Nanobody substitutions against a DUF2147 domain-containing protein

The target is a DUF2147 domain-containing protein from a Cytophagales bacterium.

Target sequence: MKSLLIILGLTLIGQSALAQQTGSIEGKWRDNEKNAVVLIYKQDGKYYGKLVAADDPKKNAHIQQNTIIVLDAFEWEEDDEYCCGTLYQPEEDRRLDGSLELLDNNTLEVTGYWGWFSGSRDWTRIKD

Starting nanobody (the binder, numbered sequentially along the chain): EVQLVESGGGLVQAGGSLRLSCVASGITSPLLNMAWYRQPPGNERDWVATIRLDRTRYADSVKGRFTVSRDNAKNTLYLQMNSLEPEDTATYYCWDRIRKIWGQGTLVTVSS

Modelled complex:
């Protein structure tokens, strides 16, 4: 009887390996090209990013008065990759399918897709 | 309407090989971010492999045995499966991570 419970433990060992999340993308990130700050947070199992600061005073005032979501509903799938979300580019009023990859604890690659093309940018974590 | 259809599943003896195909129809842009998943009988769907742009990644359980590739001229995703083990028995699904569409699946059975 007790040996059958040990056999169940062996069946768990025989299951496919589960991918594990290697780090968190939550926190503040600097969009190096736009010199803007995005706060990434998790809500209802999905990841969002809102603008919290910008280099232009008018944009910064607008951000303080409004919620601008630039990363919408990203899902973690394996290791350090996130899929299935939307990138919003407020200056162009444009939405792209996106993916995110945590390249190291302080570097997030943000990739947009549009038709046959793709483009990537690195964001740098802002440490407290 | 975009659809993904898997094929190439079947019965194979342990140590054998299979190549799965996933053909996309109704698409107007290439398959830039795709994955293979599998669902063993009575279990949850597990990640197998991803091909994103020029990067490939594999679950530890299939590394060195499985190879994901694609041919965008044919709108087709492939999974080459070598050195198959009974634990590889599952229904295999392709997943389009941009369009958020699953295929219908193809059954692979590996006998000892």
């Amino acid at each position: 009887m007790k040996s059958l419970l040990i056999i169940l433990g062996l069946t768990l060992i025989g299951q496919s390996a589960l991918a594990q999340q290697t780090g968190s993308i939550e926190g503040k990130w600097r969009d190096n090209e736009k010199n803007a700050v995005v706060l990434i947070y998790k809500q209802d199992g999905k990841y969002y990013g809102k603008l919290v600061a910008a280099d232009d005073p008018k944009k910064n005032a607008h951000i303080q008065q409004n919620t601008i979501i630039v990363l919408d509903a990203f899902e973690w799938e394996e290791d350090d990759e996130y899929c299935c979300g939307t990138l919003y580019q407020p200056e162009e009023d444009r939405r792209l399918d996106g993916s995110l990859e945590l390249l190291d604890n302080n570097t997030l690659e943000v990739t947009g897709y549009w038709g046959w093309f793709s483009g990537s940018r690195d964001w740098t974590r802002i440490k407290d | 309407e975009v659809q993904l259809v898997e094929s190439g599943g079947g019965l194979v003896q342990a140590g054998g090989s299979l190549r799965l195909s996933c053909v996309a129809s109704g698409i107007t842009s290439p398959l830039l971010n795709m994955a293979w998943y599998r669902q063993p009988p009575g279990n949850e769907r597990d990640w197998v492999a991803t091909i994103r742009l020029d990067r490939t990644r594999y679950a530890d359980s299939v590394k060195g045995r499985f190879t994901v590739s694609r041919d965008n001229a044919k709108n087709t995703l492939y999974l080459q499966m070598n050195s198959l083990e009974p634990e590889d028995t599952a229904t295999y699904y392709c997943w389009d991570r941009i369009r958020k569409i699953w295929g219908q699946g193809t059954l692979v059975t590996v006998s000892s």

Every structure here, and every gain, loss or neutral effect, is a computational estimate rather than a measurement.

1. The P30W + N33D mutant is predicted to lose much of its affinity. In CDR1 of the binder, P30 rests against target W116, while N33 only grazes target S99 and Y113. The mutant cannot be placed reliably, so there are no new contacts to compare. Tryptophan may be too bulky for the loop, or aspartate may be repelled by the target's many acidic side chains. The starting design remains the parent sequence, meaning the best design so far, on which the next mutant is built.

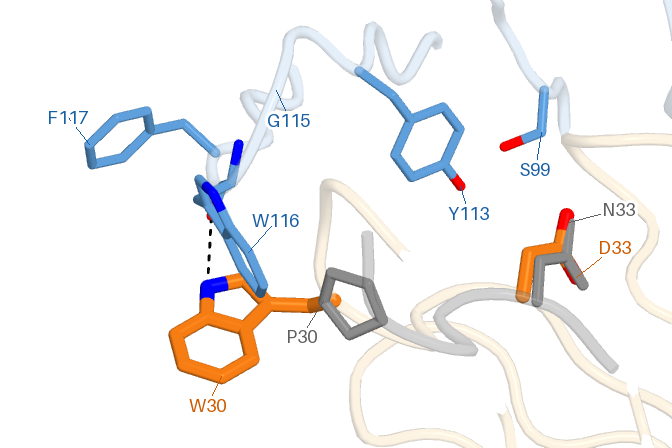
P30W + N33D near target S99, Y113 and W116, with old side chains in gray, new ones in orange and target residues in blue. Each close-up shows one of several predicted models, with close polar atoms joined by dashes; the text follows the consensus of the predictions, so the two can differ.

2. In the S29L + I98M mutant, predicted recognition of the target is much poorer. Leucine at CDR1 position 29 sits against target G115, as serine does. In CDR3, I98 lies against target D97 and Y113, but methionine keeps only Y113. A branched side chain may fill that spot better than a flexible, linear one, although so small a contact change hardly explains so large a drop. Neither substitution is kept.

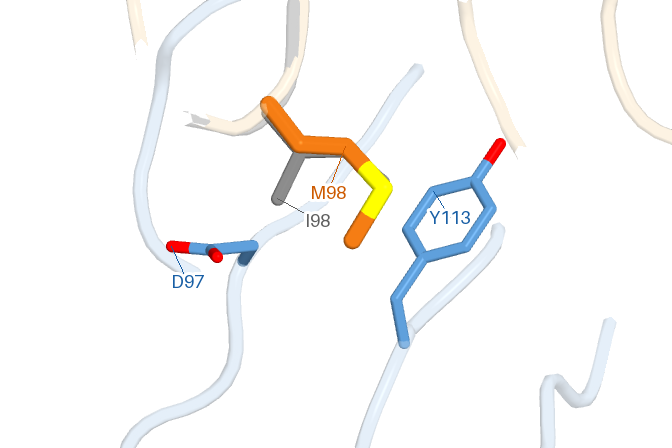
I98M beside target D97 and Y113.

3. R57H + R97K is likely about neutral for binding, relative to the parent sequence. R57 in CDR2 forms salt bridges with target E81 and E101, whereas histidine stays against E81 and hydrogen-bonds to it. Lysine at CDR3 position 97 preserves the arginine's salt bridge to target E77 and its contact with C83, but gives up E81. Polar side chains that still engage the acidic patch seem to be enough here. With no clear gain, the parent sequence stays.

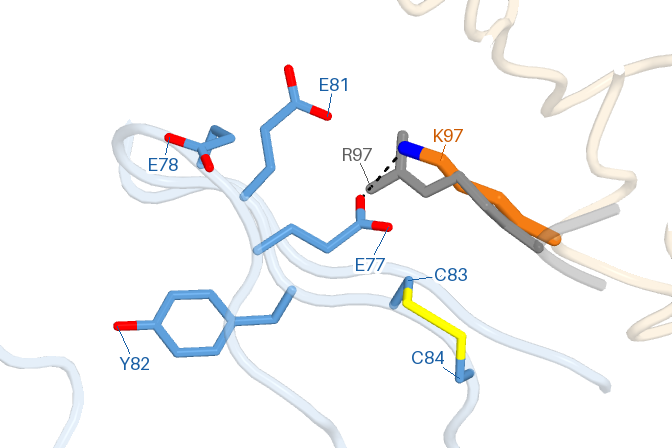
R97K among target E77, E81 and C83.

4. T28E + L32F + R52I is expected to lower affinity sharply. In the parent sequence, CDR1 residue T28 just brushes target W116, L32 leans on target Y113, and R52 in CDR2 pairs with target E101 and E109. No dependable binding mode emerges for the mutant. Isoleucine cannot replace those salt bridges, and glutamate adds negative charge to a binder facing an acidic surface. Either could contribute, as could the larger side chain at 32. All are dropped.

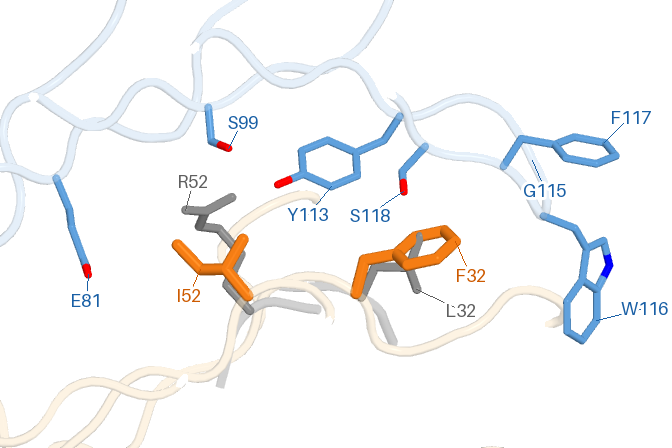
R52I + L32F with target E81, Y113 and W116.

5. For N33F + R55G, the prediction is severely impaired binding. Binder N33 makes only glancing contact with target S99 and Y113, but R55 in CDR2 forms salt bridges with target E101 and E109. The mutant's position on the target is uncertain. Glycine removes the charged side chain and loosens the backbone, which is a plausible cause, though the phenylalanine cannot be judged separately. The parent sequence is unchanged.

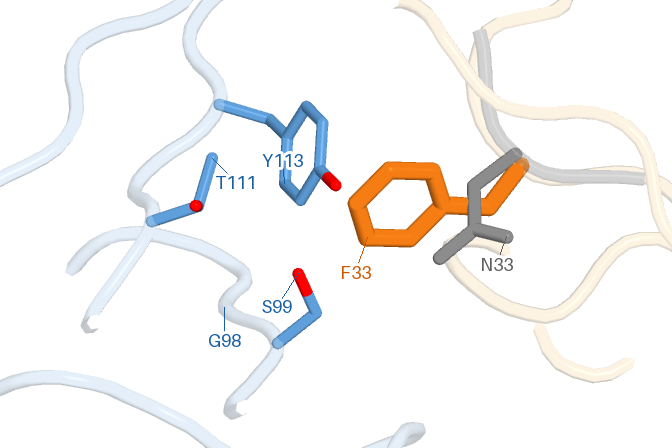
N33F, overlaid on the parent sequence's pose, near target S99, T111 and Y113.

6. Relative to the parent sequence, T28N + R52I + L53R greatly weakens the predicted association, and no convincing complex forms. Binder T28 has little to lose at target W116, but R52 again gives up its pairing with target E101 and E109. In CDR2, L53 also trades a nonpolar contact with target Y113 for a charged side chain. The net charge is unchanged, which suggests that placement matters and that an arginine next door is no automatic replacement. The mutant is discarded.

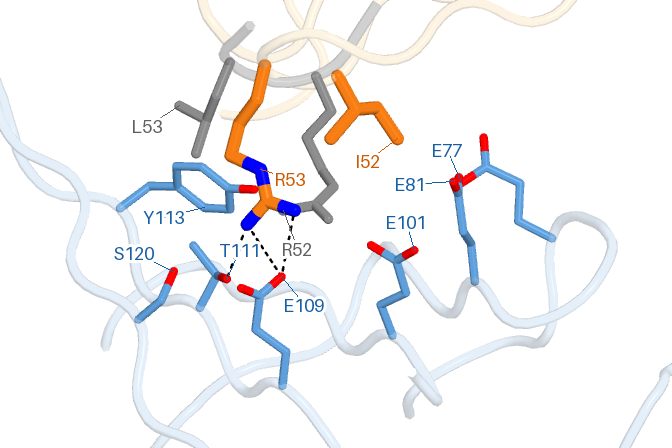
R52I + L53R around target E101, E109 and Y113.

7. The S29I + P30G + N33Y mutant is predicted to gain affinity. At binder position 33, tyrosine reaches much further than asparagine, packing against target C83 and S99 and hydrogen-bonding to E81. I29 keeps the contact with target G115, while G30 only skims G115 and W116, giving up the proline's closer fit. Binder R97 also loses its salt bridge to target E81. The ring filling underused space over the target's strands is the most visible explanation, but no substitution is tested alone. This becomes the parent sequence.

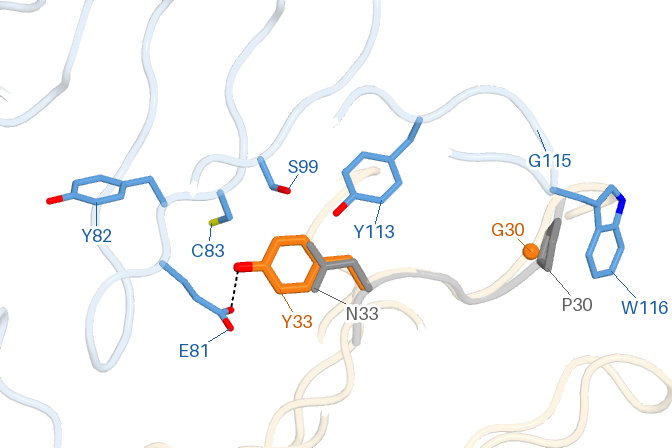
N33Y + P30G with target E81, C83, S99 and W116.

8. In the L32Y + Y33V + W95Y mutant, predicted recognition is far poorer, with no trustworthy placement on the target. Valine is probably too short to reproduce Y33's packing on target C83 and S99, and it cannot hydrogen-bond to E81. Tyrosine at 32 brings extra bulk to the contact with target Y113. W95 in CDR3 only grazes target C84 in this parent sequence, so the CDR1 substitutions are the more obvious suspects. None is retained.

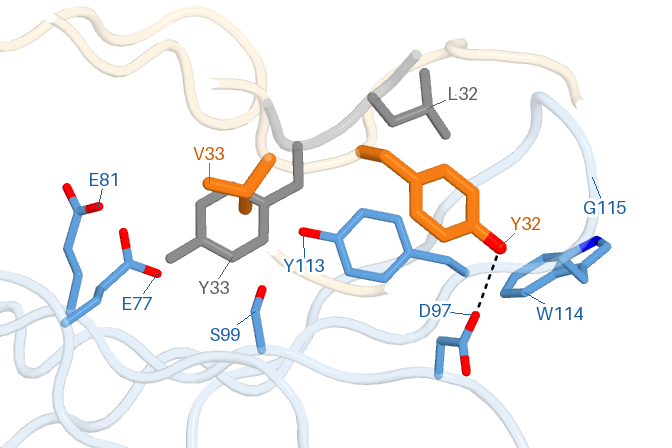
L32Y + Y33V near target E81, S99 and Y113.

9. L32R + Y33F is likely very detrimental to binding. Phenylalanine keeps the ring that lies on target C83 and S99 but lacks the hydroxyl for the hydrogen bond to E81. Arginine puts a charge where leucine makes a nonpolar contact with target Y113. The mutant has no well-defined bound arrangement, so the cause is unresolved, but extra positive charge is evidently not enough even on this acidic target. The parent sequence stands.

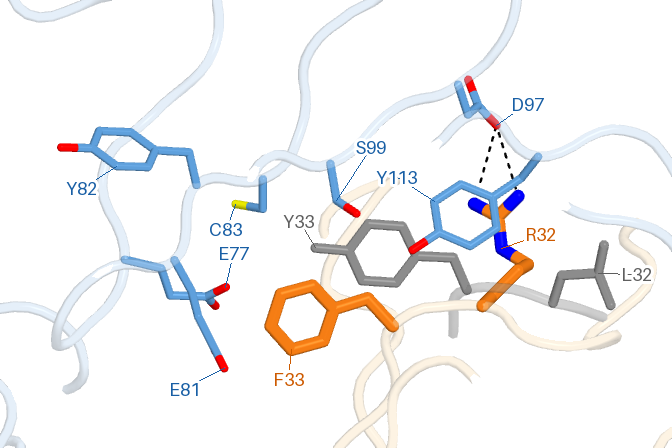
Y33F + L32R beside target E81, C83, S99 and Y113.

10. I29T + W95M is expected to raise affinity. Threonine at binder position 29 keeps the contact with target G115 and adds W116, so a smaller, more polar branched side chain may suit this target loop. Methionine at 95 stays at the fringe of target C84, as tryptophan does, and the contacts do not show whether it helps. Both substitutions enter the parent sequence. In this complex, binder Y33 lies against target C83, S99 and Y113, without the hydrogen bond to E81.

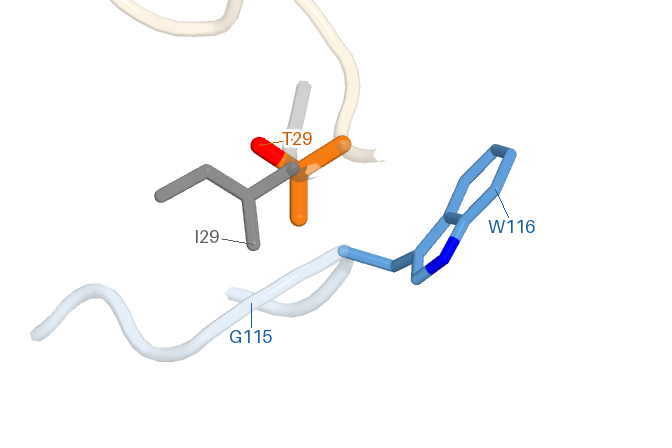
I29T against target G115 and W116.

11. For L32F + Y33F, modelled binding is strongly impaired. Binder F32 extends beyond target Y113 to W116, F117 and S118, and binder I27 picks up W116. However, F33 retains target C83 and S99 while losing Y113. CDR2 suffers too: T50 loses its hydrogen bond to target E78, R52 its hydrogen bond to target Y113, and L53 its packing on that same ring. The binder may be shifting toward the W116 loop at the expense of more useful contacts. The pair is rejected.

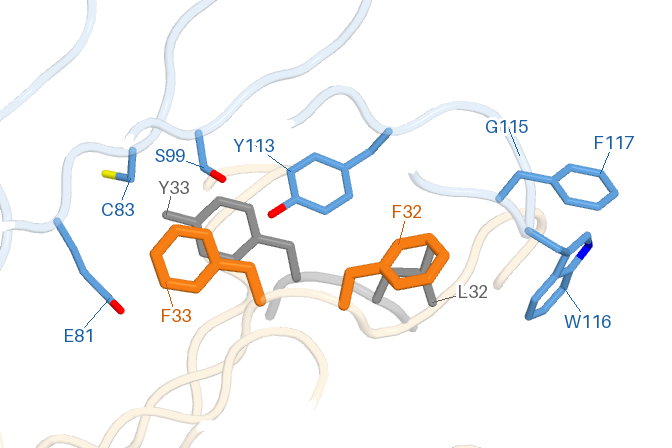
Y33F + L32F with target C83, S99, Y113, W116 and F117.

12. Relative to the parent sequence, T29D + L53V + I98L leaves the predicted association about the same. Binder D29 still contacts target G115 and W116, so an acid seems tolerable beside this uncharged loop. L98 preserves the packing on target D97 and Y113, consistent with a branched hydrophobic residue suiting the spot. The shorter V53 only just reaches target Y113 and S118, where leucine fits closely. Small effects could be cancelling, and the parent sequence is kept.

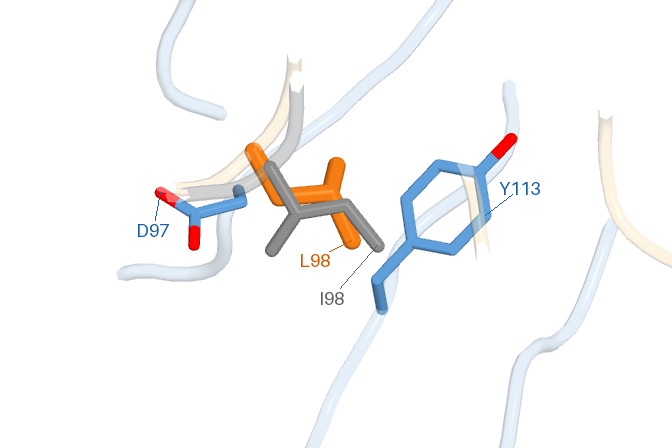
I98L beside target D97 and Y113.

13. The T29S + L32Y + R97H mutant is predicted to lose a great deal of affinity. Binder Y32 keeps target Y113, spreads onto W116 and F117 and hydrogen-bonds to their backbone. Binder I27 gains target W116, and G30 forms a backbone hydrogen bond with target G115, although S29 loses W116. H97 hydrogen-bonds to target E77 and still touches C83, but lacks the arginine's salt bridge to E78 and contact with C84. Also gone are binder Y33's contact with target Y113, T50's hydrogen bond to target E78 and R57's salt bridge to target D80. As in mutant 11, gains at the W116 loop apparently fail to pay for losses elsewhere, and nothing is carried forward.

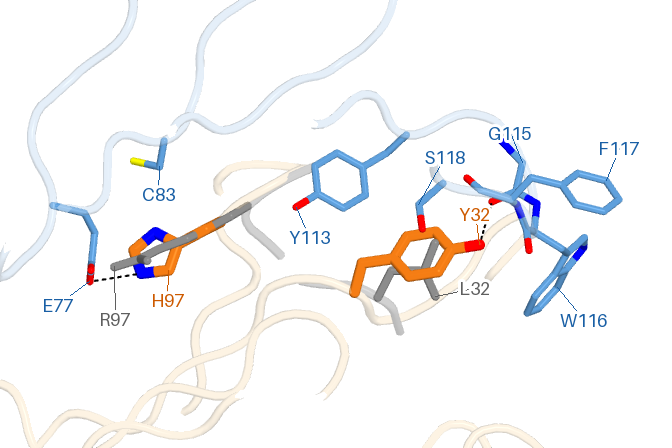
L32Y + R97H with target E77, C83, Y113, W116 and F117.

14. In the T29S + Y33D + L53G mutant, predicted recognition is much worse, and its docking is unreliable. Binder Y33 and L53 both rest on target Y113, with Y33 also covering C83 and S99, and L53 reaching S118. Aspartate and glycine would strip away most of that packing and put a negative charge near the target's glutamates. That seems more serious than trimming T29 beside target G115 and W116. The parent sequence is retained.

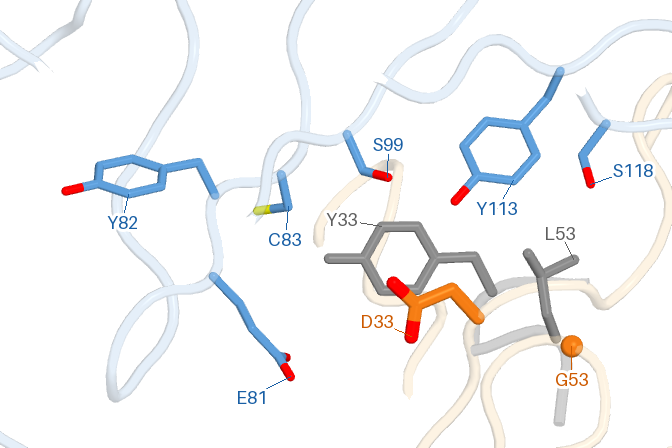
Y33D + L53G near target E81, C83, Y113 and S118.

15. G30V + Y33L + I98R is likely highly detrimental to binding, and it yields no credible complex. Binder G30 hardly contacts target W116, but valine would restrict the CDR1 backbone. Leucine lacks the flat ring that Y33 lays across target C83, S99 and Y113. Arginine at 98 could in principle pair with target D97, yet it replaces a compact hydrophobic contact with Y113. Any of these could be responsible, and none is adopted.

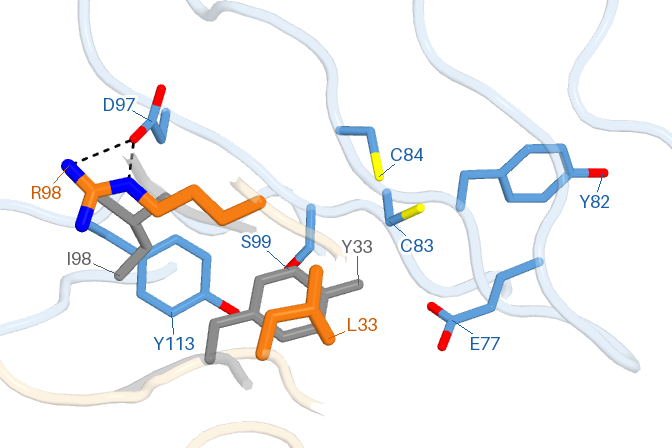
Y33L + I98R among target C83, D97, S99 and Y113.

16. Y33V + R52D + R57Y is expected to lower affinity greatly. In the parent sequence, R52 forms salt bridges with target E81, E101 and E109 and hydrogen-bonds to Y113, while R57 pairs with target D79, D80 and E101. The mutant cannot be positioned with confidence. Reversing one charge and removing the other probably turns attraction into repulsion, and valine also forfeits the ring contacts at binder position 33. The parent sequence stays.

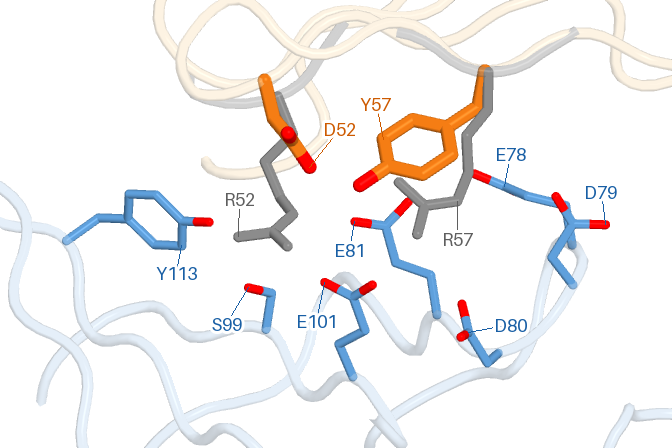
R52D + R57Y, overlaid on the parent sequence's pose, near target D79, D80, E81 and E101.

The best design overall is mutant 10, which differs from the start by S29T + P30G + N33Y + W95M. It has a confidently modelled interface and is predicted to bind far better than the starting nanobody.

Final sequence: EVQLVESGGGLVQAGGSLRLSCVASGITTGLLYMAWYRQPPGNERDWVATIRLDRTRYADSVKGRFTVSRDNAKNTLYLQMNSLEPEDTATYYCMDRIRKIWGQGTLVTVSS

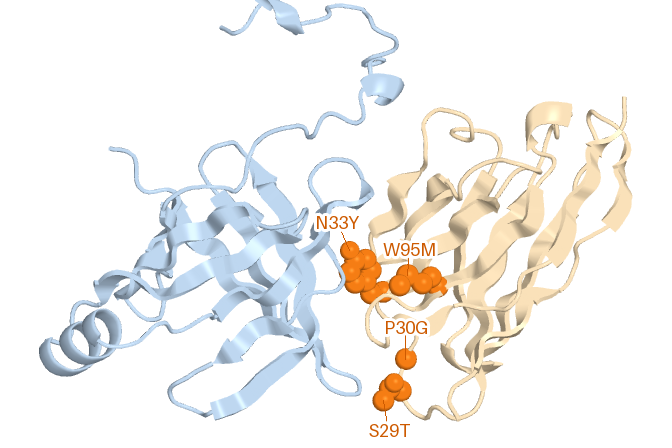
The whole final complex, with the target in pale blue, the binder in pale orange and side chains that differ from the start as orange spheres.

For this target, the predictions favor positive charge aimed at the acidic patch. Binder R52 and R55 meet target E101 and E109, R57 reaches target D79, D80 and E101, and R97 pairs with target E78. Histidine at 57 together with lysine at 97 appears tolerable in the starting design, whereas every mutant lacking R52 or R55 fares badly. Binder Y37, W47, T50 and K100, never varied, add contacts at target E77, E78 and C84.

Around target Y113, the predictions favor close packing: leucine at binder position 32, tyrosine at 33, and branched hydrophobic residues at 53 and 98. Beside target G115 and W116, they favor threonine at 29, with aspartate apparently tolerated, followed by glycine at 30. They argue against aromatic or charged residues at 32, replacing Y33, acids facing the acidic patch, and extra contact with the W116 loop that costs contacts elsewhere. Since every mutant combines substitutions, these preferences are inferred from patterns rather than isolated effects.